The target, an SCP2 domain-containing protein from Bacillaceae: MNVTLLQNGTRLNIARGYLSMVAVDNFLKRINHQPVVRILVPNEPVTVLIRNRKDACYLIFSKDKVEFIKEYNGEIDCELSGEEKMIQSILDGKIRLQEAIKLRHVQIECNYRTMLLLESFFWLQRVEG

The starting antibody Fv: VH: QVQLVQSGAEVKKPGSSVKVSCKASGGSSDSPTLSWVRQAPGQGLEWMGSINRVLGVANYAQKFQGRVTITADESTSTAYMELSSLRSEDTAVYYCARNYNRRTDHWGQGTLVTVSS VL: DIQMTQSPSSVSASVGDRVTITCRASQGIEFFLNWYQQKPGKAPKLLIYAASKLQSGVPSRFSGSGSGTDFTLTISSLQPEDFATYYCQQKGITSTFGQGTKVEIK

Computed backbone of the complex, before any changes:
Amino acid sequence: MNVTLLQNGTRLNIARGYLSMVAVDNFLKRINHQPVVRILVPNEPVTVLIRNRKDACYLIFSKDKVEFIKEYNGEIDCELSGEEKMIQSILDGKIRLQEAIKLRHVQIECNYRTMLLLESFFWLQRVEG
Amino acid sequence: QVQLVQSGAEVKKPGSSVKVSCKASGGSSDSPTLSWVRQAPGQGLEWMGSINRVLGVANYAQKFQGRVTITADESTSTAYMELSSLRSEDTAVYYCARNYNRRTDHWGQGTLVTVSS
Amino acid sequence: DIQMTQSPSSVSASVGDRVTITCRASQGIEFFLNWYQQKPGKAPKLLIYAASKLQSGVPSRFSGSGSGTDFTLTISSLQPEDFATYYCQQKGITSTFGQGTKVEIK
């Protein structure tokens, strides 16, 4: 099942095989329910390209909402590369972002402030048990 | 102003190793990634790898995996590239370069490494 | 690794000519392509990033276009200072340069 996101009336799809529908939906519900995250987001959106060998999608943190989309052609603030299972663990808060990078489970390219913000966003969404 | 100052030219024998340094000063401290790019005489640019200087994590081009080690000393704002098992085709100018937002906007002066057989 | 192939390998042109250089990626790289200018004995200089965006201080006669696998650098009216070698680069967590295109005076 693809996640449908509407932008200007356009239907957007997230490839099921890269990130699970349940993990994406649960992450979006958790983070969009947390007003402290939106206080931390800068006035300019933070855009994260998430990819593996075959697929890519974008996680966008805005003051209004956090969204997950397949198609994006603007500048990005961060590229996060890794296998689906490890990306899911980061989104679920089961491993800290910096720990996953240091253990080489994922690779990242972004400035330091952005990495700290993302670690806070992902870790605040921790899934117990 | 961002400045990248590299160590001086070196002459090496085949089979040895070389370690080139790159000291960064000025500019934004928020840009943690430094790349190494080499250029053999009369040849094109060849990306070797990069390092996130804050986390100490490096990434390498497949061609150099196993022969290159890129490290950083954050306390001195200095990065290092060590290339082992040198051959004559490793003769090149080695550049360090700063990455910012998926572009390489500042380059060191280059370090000539000559490997004579 | 992604391979980047430039065409042509050299161009002989006169001042005022329009020069077009192409770059092809072995797989899709979206818009993550840069163009550099390099003169003999000097480090490369960034011209274009994100396929089409002009770096600060670069003359507007330089432009870039393309996405996916096929990209183009255009110099609309060649100037004497534009005789140099030009490189494309795909840039992500890792990177690859094209082999270069030398622009020479006719």

Numbering runs sequentially along each chain. Binder residues carry VH or VL, and unprefixed residues belong to the target. All structures and outcomes here are model predictions, with no experimental test behind them.

The site centred on strands bearing L49, R51, E79 and Q107 to E109. At one side, the first two VH loops met N111 and the helical residues I101, Y112 and M115. At the other, VL and CDR-H3 met a loop containing E75 and I76.

VH T33→K + VH R103→K made predicted binding far weaker. VH T33 in CDR-H1 had rested against E109, while VH R103 in CDR-H3 had only grazed E75. The mutant could not be placed reliably, so no contacts explain the loss, and the starting design stayed.

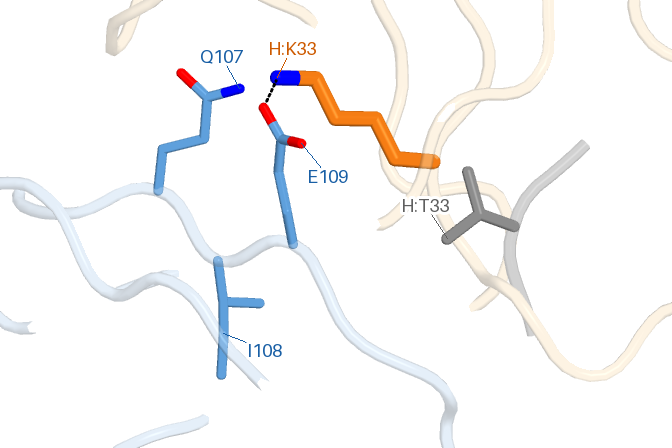
VH T33→K beside Q107, I108 and E109, with the old side chain gray, the new one orange and target residues blue. Only one of the repeated predictions is pictured each time, with dashes for its possible hydrogen bonds; the text counts only contacts that most of the models share.

With VH A58→P + VL F32→G, computed binding went up, giving a new running best. The CDR-H2 proline kept alanine's backbone hydrogen bond to R104 and may have stiffened the loop. The CDR-L1 glycine gave up phenylalanine's packing against L49 and I76. Elsewhere, VH N101 gained a backbone hydrogen bond to N111, while VH R102 lost its salt bridge to E79. These mixed changes do not clearly explain the gain.

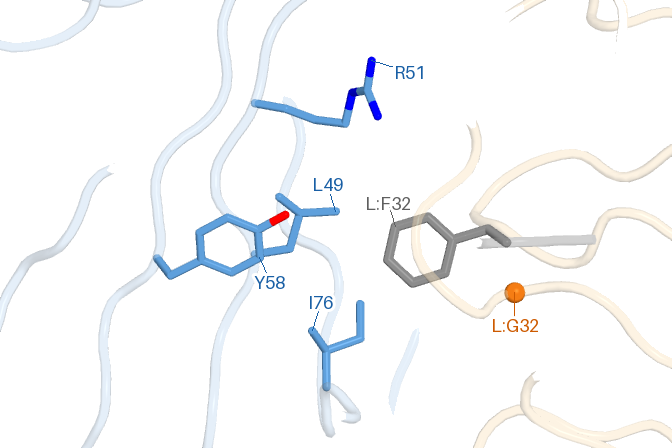
VL F32→G with L49, R51, Y58 and I76.

VH S29→F + VL E30→G + VL G32→F was predicted to be helpful and was carried forward. The pose shifted, and the restored VL F32 now lay against R51, K54 and A56. Aromatic rings can pack well along arginine and lysine side chains, which may have suited this location. VL G30 lost glutamate's contact with L49, and VH F29 in CDR-H1 found no steady partner. In CDR-H3, VH N99 gained a hydrogen bond to E109, as did VH N101 to E75.

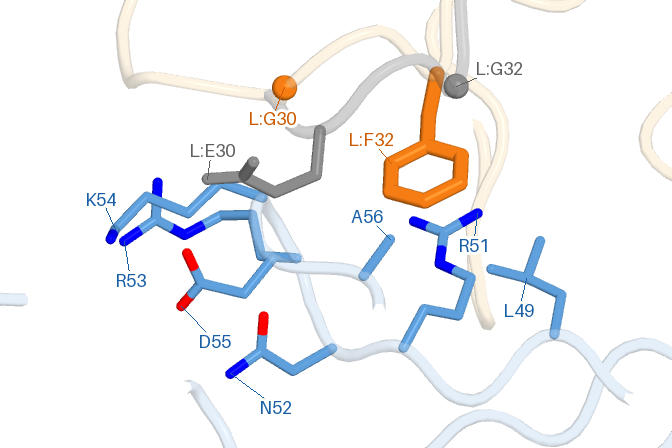
VL G32→F + VL E30→G near L49 and R51 to A56, with the old binder laid onto the new pose.

Computed binding fell sharply with VH N99→D + VL Y49→S. Aspartate replaced a neutral hydrogen bond donor with a negative charge close to E109, so repulsion is a plausible cause. The framework residue VL Y49 had only brushed E75, and serine made no lasting contact. The pose also moved, costing VL contacts with R53.

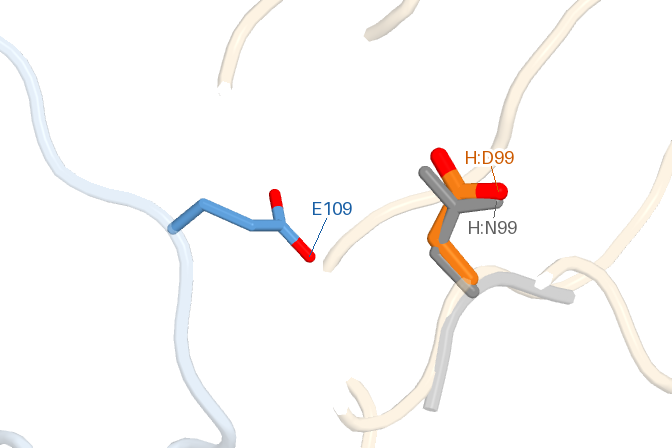
VH N99→D beside E109, with the old binder overlaid on the new pose.

VH N99→K + VL F32→L was predicted to be very harmful. Lysine might seem a natural partner for E109, but this mutant gave no dependable pose. It replaced both the amide that had bonded to E109 and the ring that had lain against R51, K54 and A56, and either loss could have mattered.

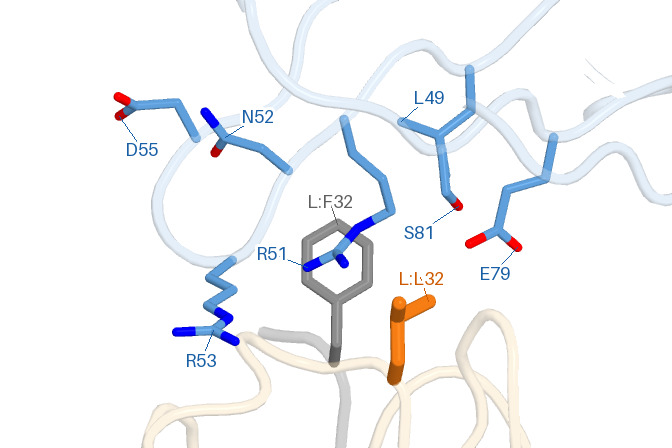
VL F32→L with nearby residues including L49, R51, R53 and E79.

For VH N52→H + VH V54→L, predicted binding was much weaker. In CDR-H2, VH N52 had scarcely reached I108, and VH V54 had packed against Y112. Both replacements were larger and might have crowded the loop, but without a trustworthy pose that remains a guess.

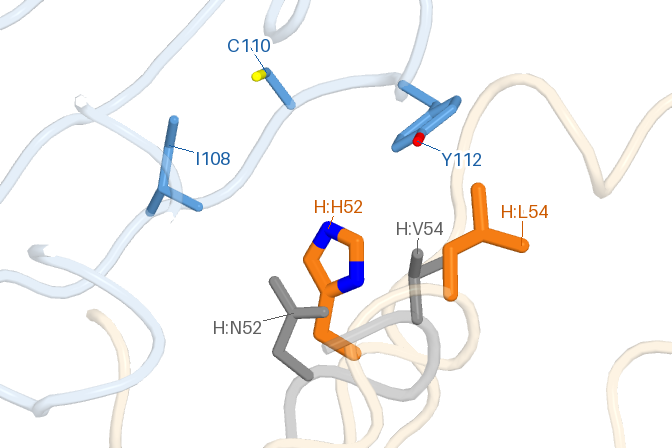
VH N52→H + VH V54→L near I108, C110 and Y112.

VH P32→L + VH R102→L strengthened predicted binding and became the running best. In CDR-H1, proline had only skimmed C110 and N111. Leucine packed against both, reached Y112 and M115, and formed a backbone-to-backbone hydrogen bond with C110. Unlike proline, it has a backbone NH and more conformational freedom, which may have allowed this fit. In CDR-H3, VH L102 kept arginine's packing against L49 and I76 and traded a backbone hydrogen bond to E79 for packing, suggesting that this greasy patch did not need a positive charge. Neither swap can be credited alone.

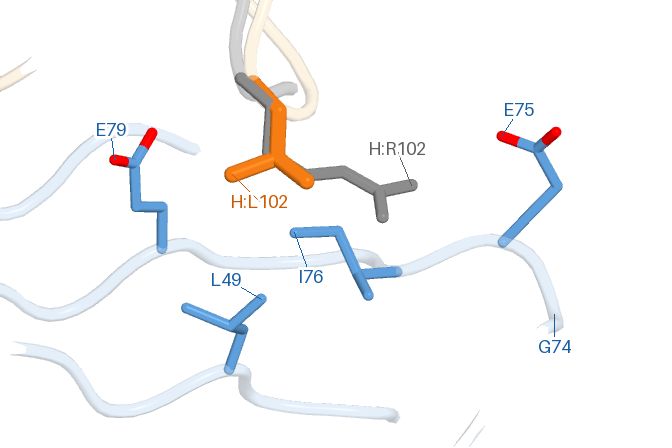
VH R102→L among L49, G74, E75, I76 and E79.

VH L32→S + VH L102→I sent computed binding far down. Serine kept the backbone bond with C110 and added hydrogen bonds to the backbone of I108 and C110, but lost leucine's packing. Isoleucine, which branches closer to the backbone, touched E79 but no longer L49 or I76. The added polar bonds apparently could not make up for the lost hydrophobic contact.

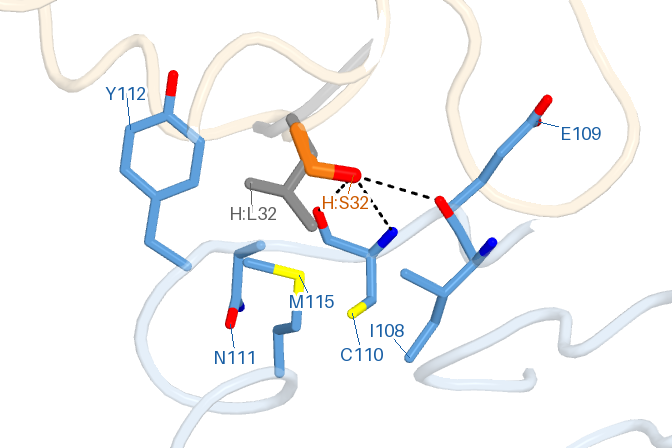
VH L32→S beside I108 to Y112 and M115.

Predicted binding was weaker with VH V54→L + VL I29→Q + VL G30→Q. VH L54 reached M115 as well as Y112. Both CDR-L1 positions had been at the fringe of R53 and K54; now VL Q30 hydrogen-bonded to N73, while VL Q29 stayed peripheral. However, the pose shifted, and VH D30 lost its packing and VH L32 its backbone bond with C110. Loosening CDR-H1 may have outweighed the local gains.

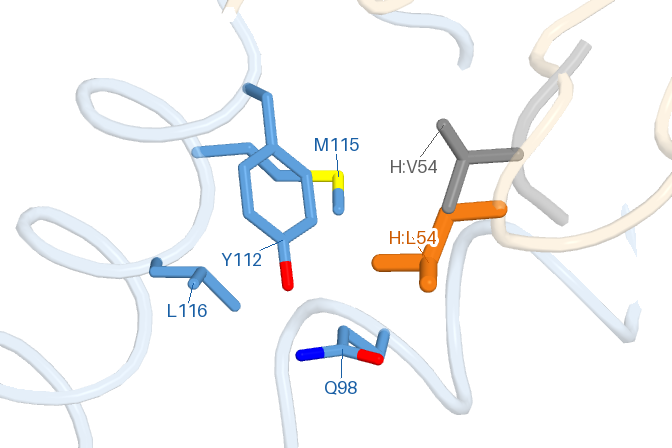
VH V54→L with Q98, Y112, M115 and L116.

VH S31→A + VH N101→L was predicted to be harmless, but brought no clear gain and was not kept. The CDR-H1 alanine lost serine's hydrogen bonds to N111, although VH Y100 picked up a bond to that residue. Leucine exchanged asparagine's bonds to E75 and the I76 backbone for broader packing along I76, D77 and C78. Gains and losses seem to have roughly cancelled.

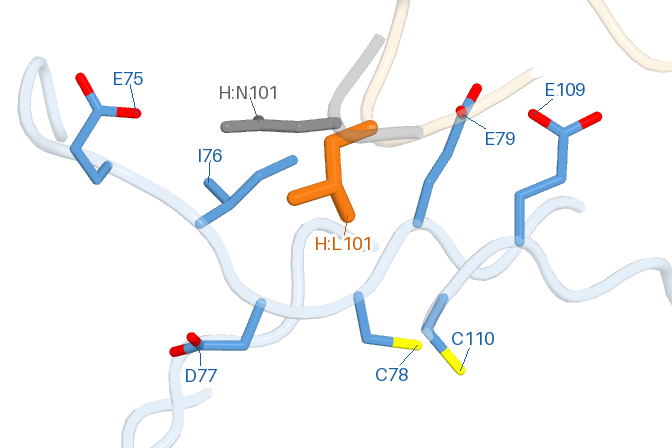
VH N101→L near E75 to E79, E109 and C110.

Computed binding dropped steeply for VH D30→S + VH V54→S + VH N101→W. VH D30 had packed against N111 and Y112 and bonded to the backbone of Y112 and R113; serine held none of this. VH S54 retained only a light touch on Y112. Tryptophan lost the bond to E75 but spread across I76 to C78, E109 and C110, while VH L32 lost its hold on C110 and N111. The broader CDR-H3 contact probably could not offset a disrupted CDR-H1.

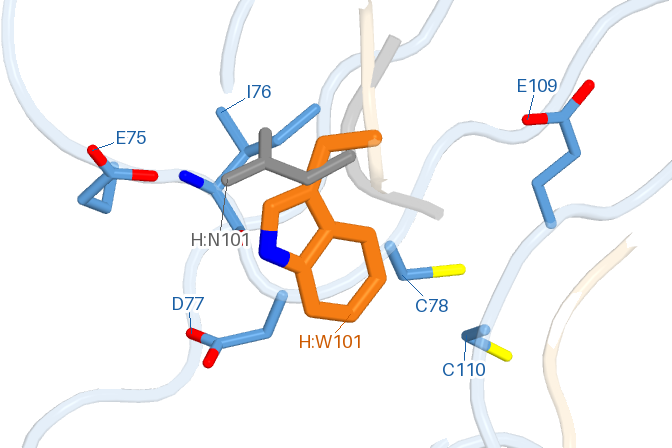
VH N101→W with E75 to C78, E109 and C110.

VH L32→Y + VH L102→E was predicted to be harmful. Tyrosine, perhaps too bulky for leucine's place, merely grazed C110, and VH D30 lost packing and backbone pairing with Y112. Glutamate still lay against L49 and I76 and made a backbone hydrogen bond to E79, though its charge may have been unwelcome beside that acidic residue.

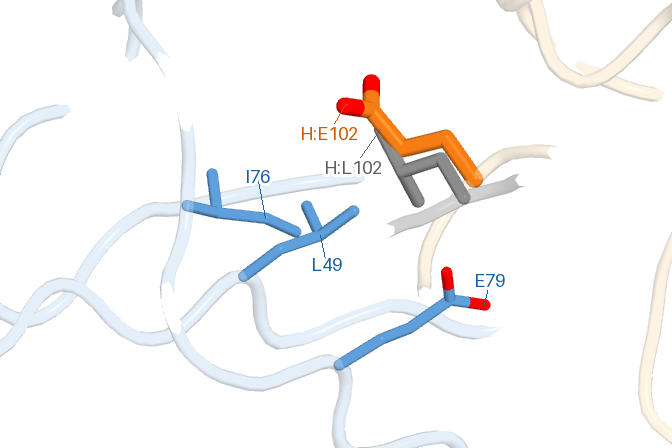
VH L102→E beside L49, I76 and E79.

With VH N99→S + VL G92→R, predicted binding became far weaker. The shorter serine lost the hydrogen bond to E109. In CDR-L3, glycine had made only glancing contact with R51 and Q107, whereas arginine pressed against R51, bringing positive charges together. The pose shifted, and either swap could have been responsible.

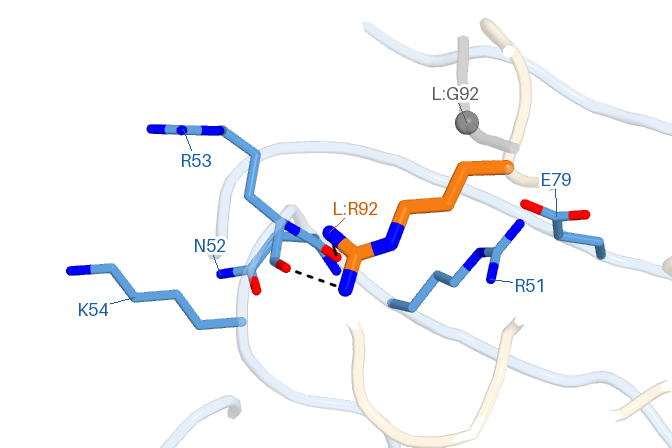
VL G92→R near R51 to K54 and E79.

VH V57→T + VH N101→S left computed binding about level, so the running best stood. In CDR-H2, threonine leaned on K102 where valine had leaned on R104, and VH P58 took up packing against R104. Serine kept the hydrogen bond to the I76 backbone but lost the I76 packing and the bond to E75, suggesting that those were dispensable.

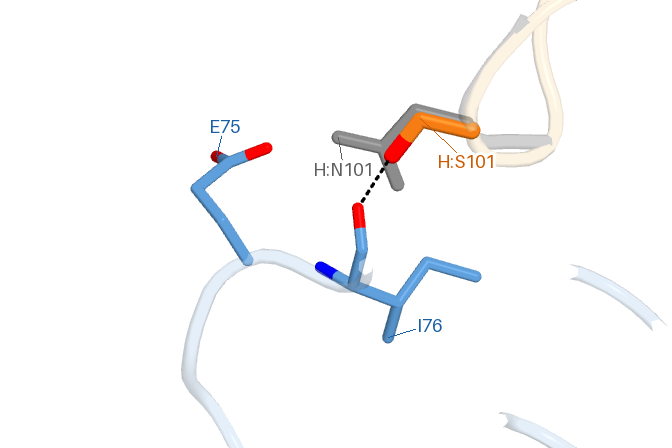
VH N101→S beside E75 and I76.

The best design overall carried VH S29→F + VH P32→L + VH A58→P + VH R102→L + VL E30→G. Its interface was modelled with confidence, and its predicted binding was far stronger than at the start.

Its sequence: VH: QVQLVQSGAEVKKPGSSVKVSCKASGGSFDSLTLSWVRQAPGQGLEWMGSINRVLGVPNYAQKFQGRVTITADESTSTAYMELSSLRSEDTAVYYCARNYNLRTDHWGQGTLVTVSS VL: DIQMTQSPSSVSASVGDRVTITCRASQGIGFFLNWYQQKPGKAPKLLIYAASKLQSGVPSRFSGSGSGTDFTLTISSLQPEDFATYYCQQKGITSTFGQGTKVEIK

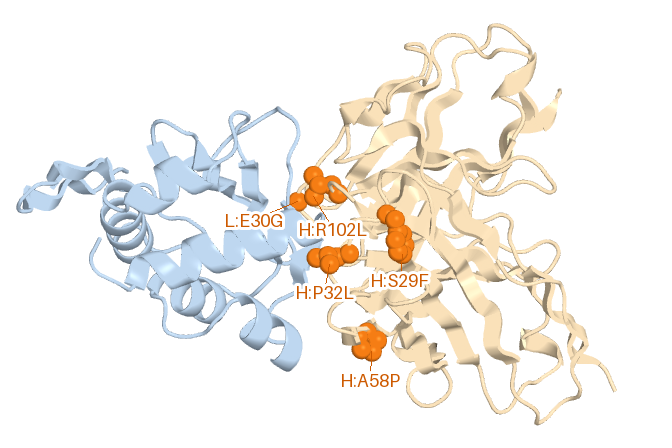
The whole final complex, with the target pale blue, the binder pale orange and side chains that differ from the start as orange spheres.

Because swaps always came in groups, the lessons for single positions are inferences. The predictions favor a CDR-H1 seated along C110 to R113, with VH D30 bonding to the target backbone and a medium-sized hydrophobic side chain, VH L32, reaching Y112 and M115. Nearby, they favor the compact VH V54 against Y112. In CDR-H3, they favor the neutral amide of VH N99 facing E109 and VH L102 over L49 and I76, while VH position 101 tolerated leucine or serine. On the VL side, the final model placed the ring of VL F32 against L49, R51, K54 and A56, and paired VL K91, which was never varied, with E79 and E109. The predictions argue against like charges beside E109 or R51, against serine or tyrosine at VH position 32, and against new contacts gained at the expense of CDR-H1.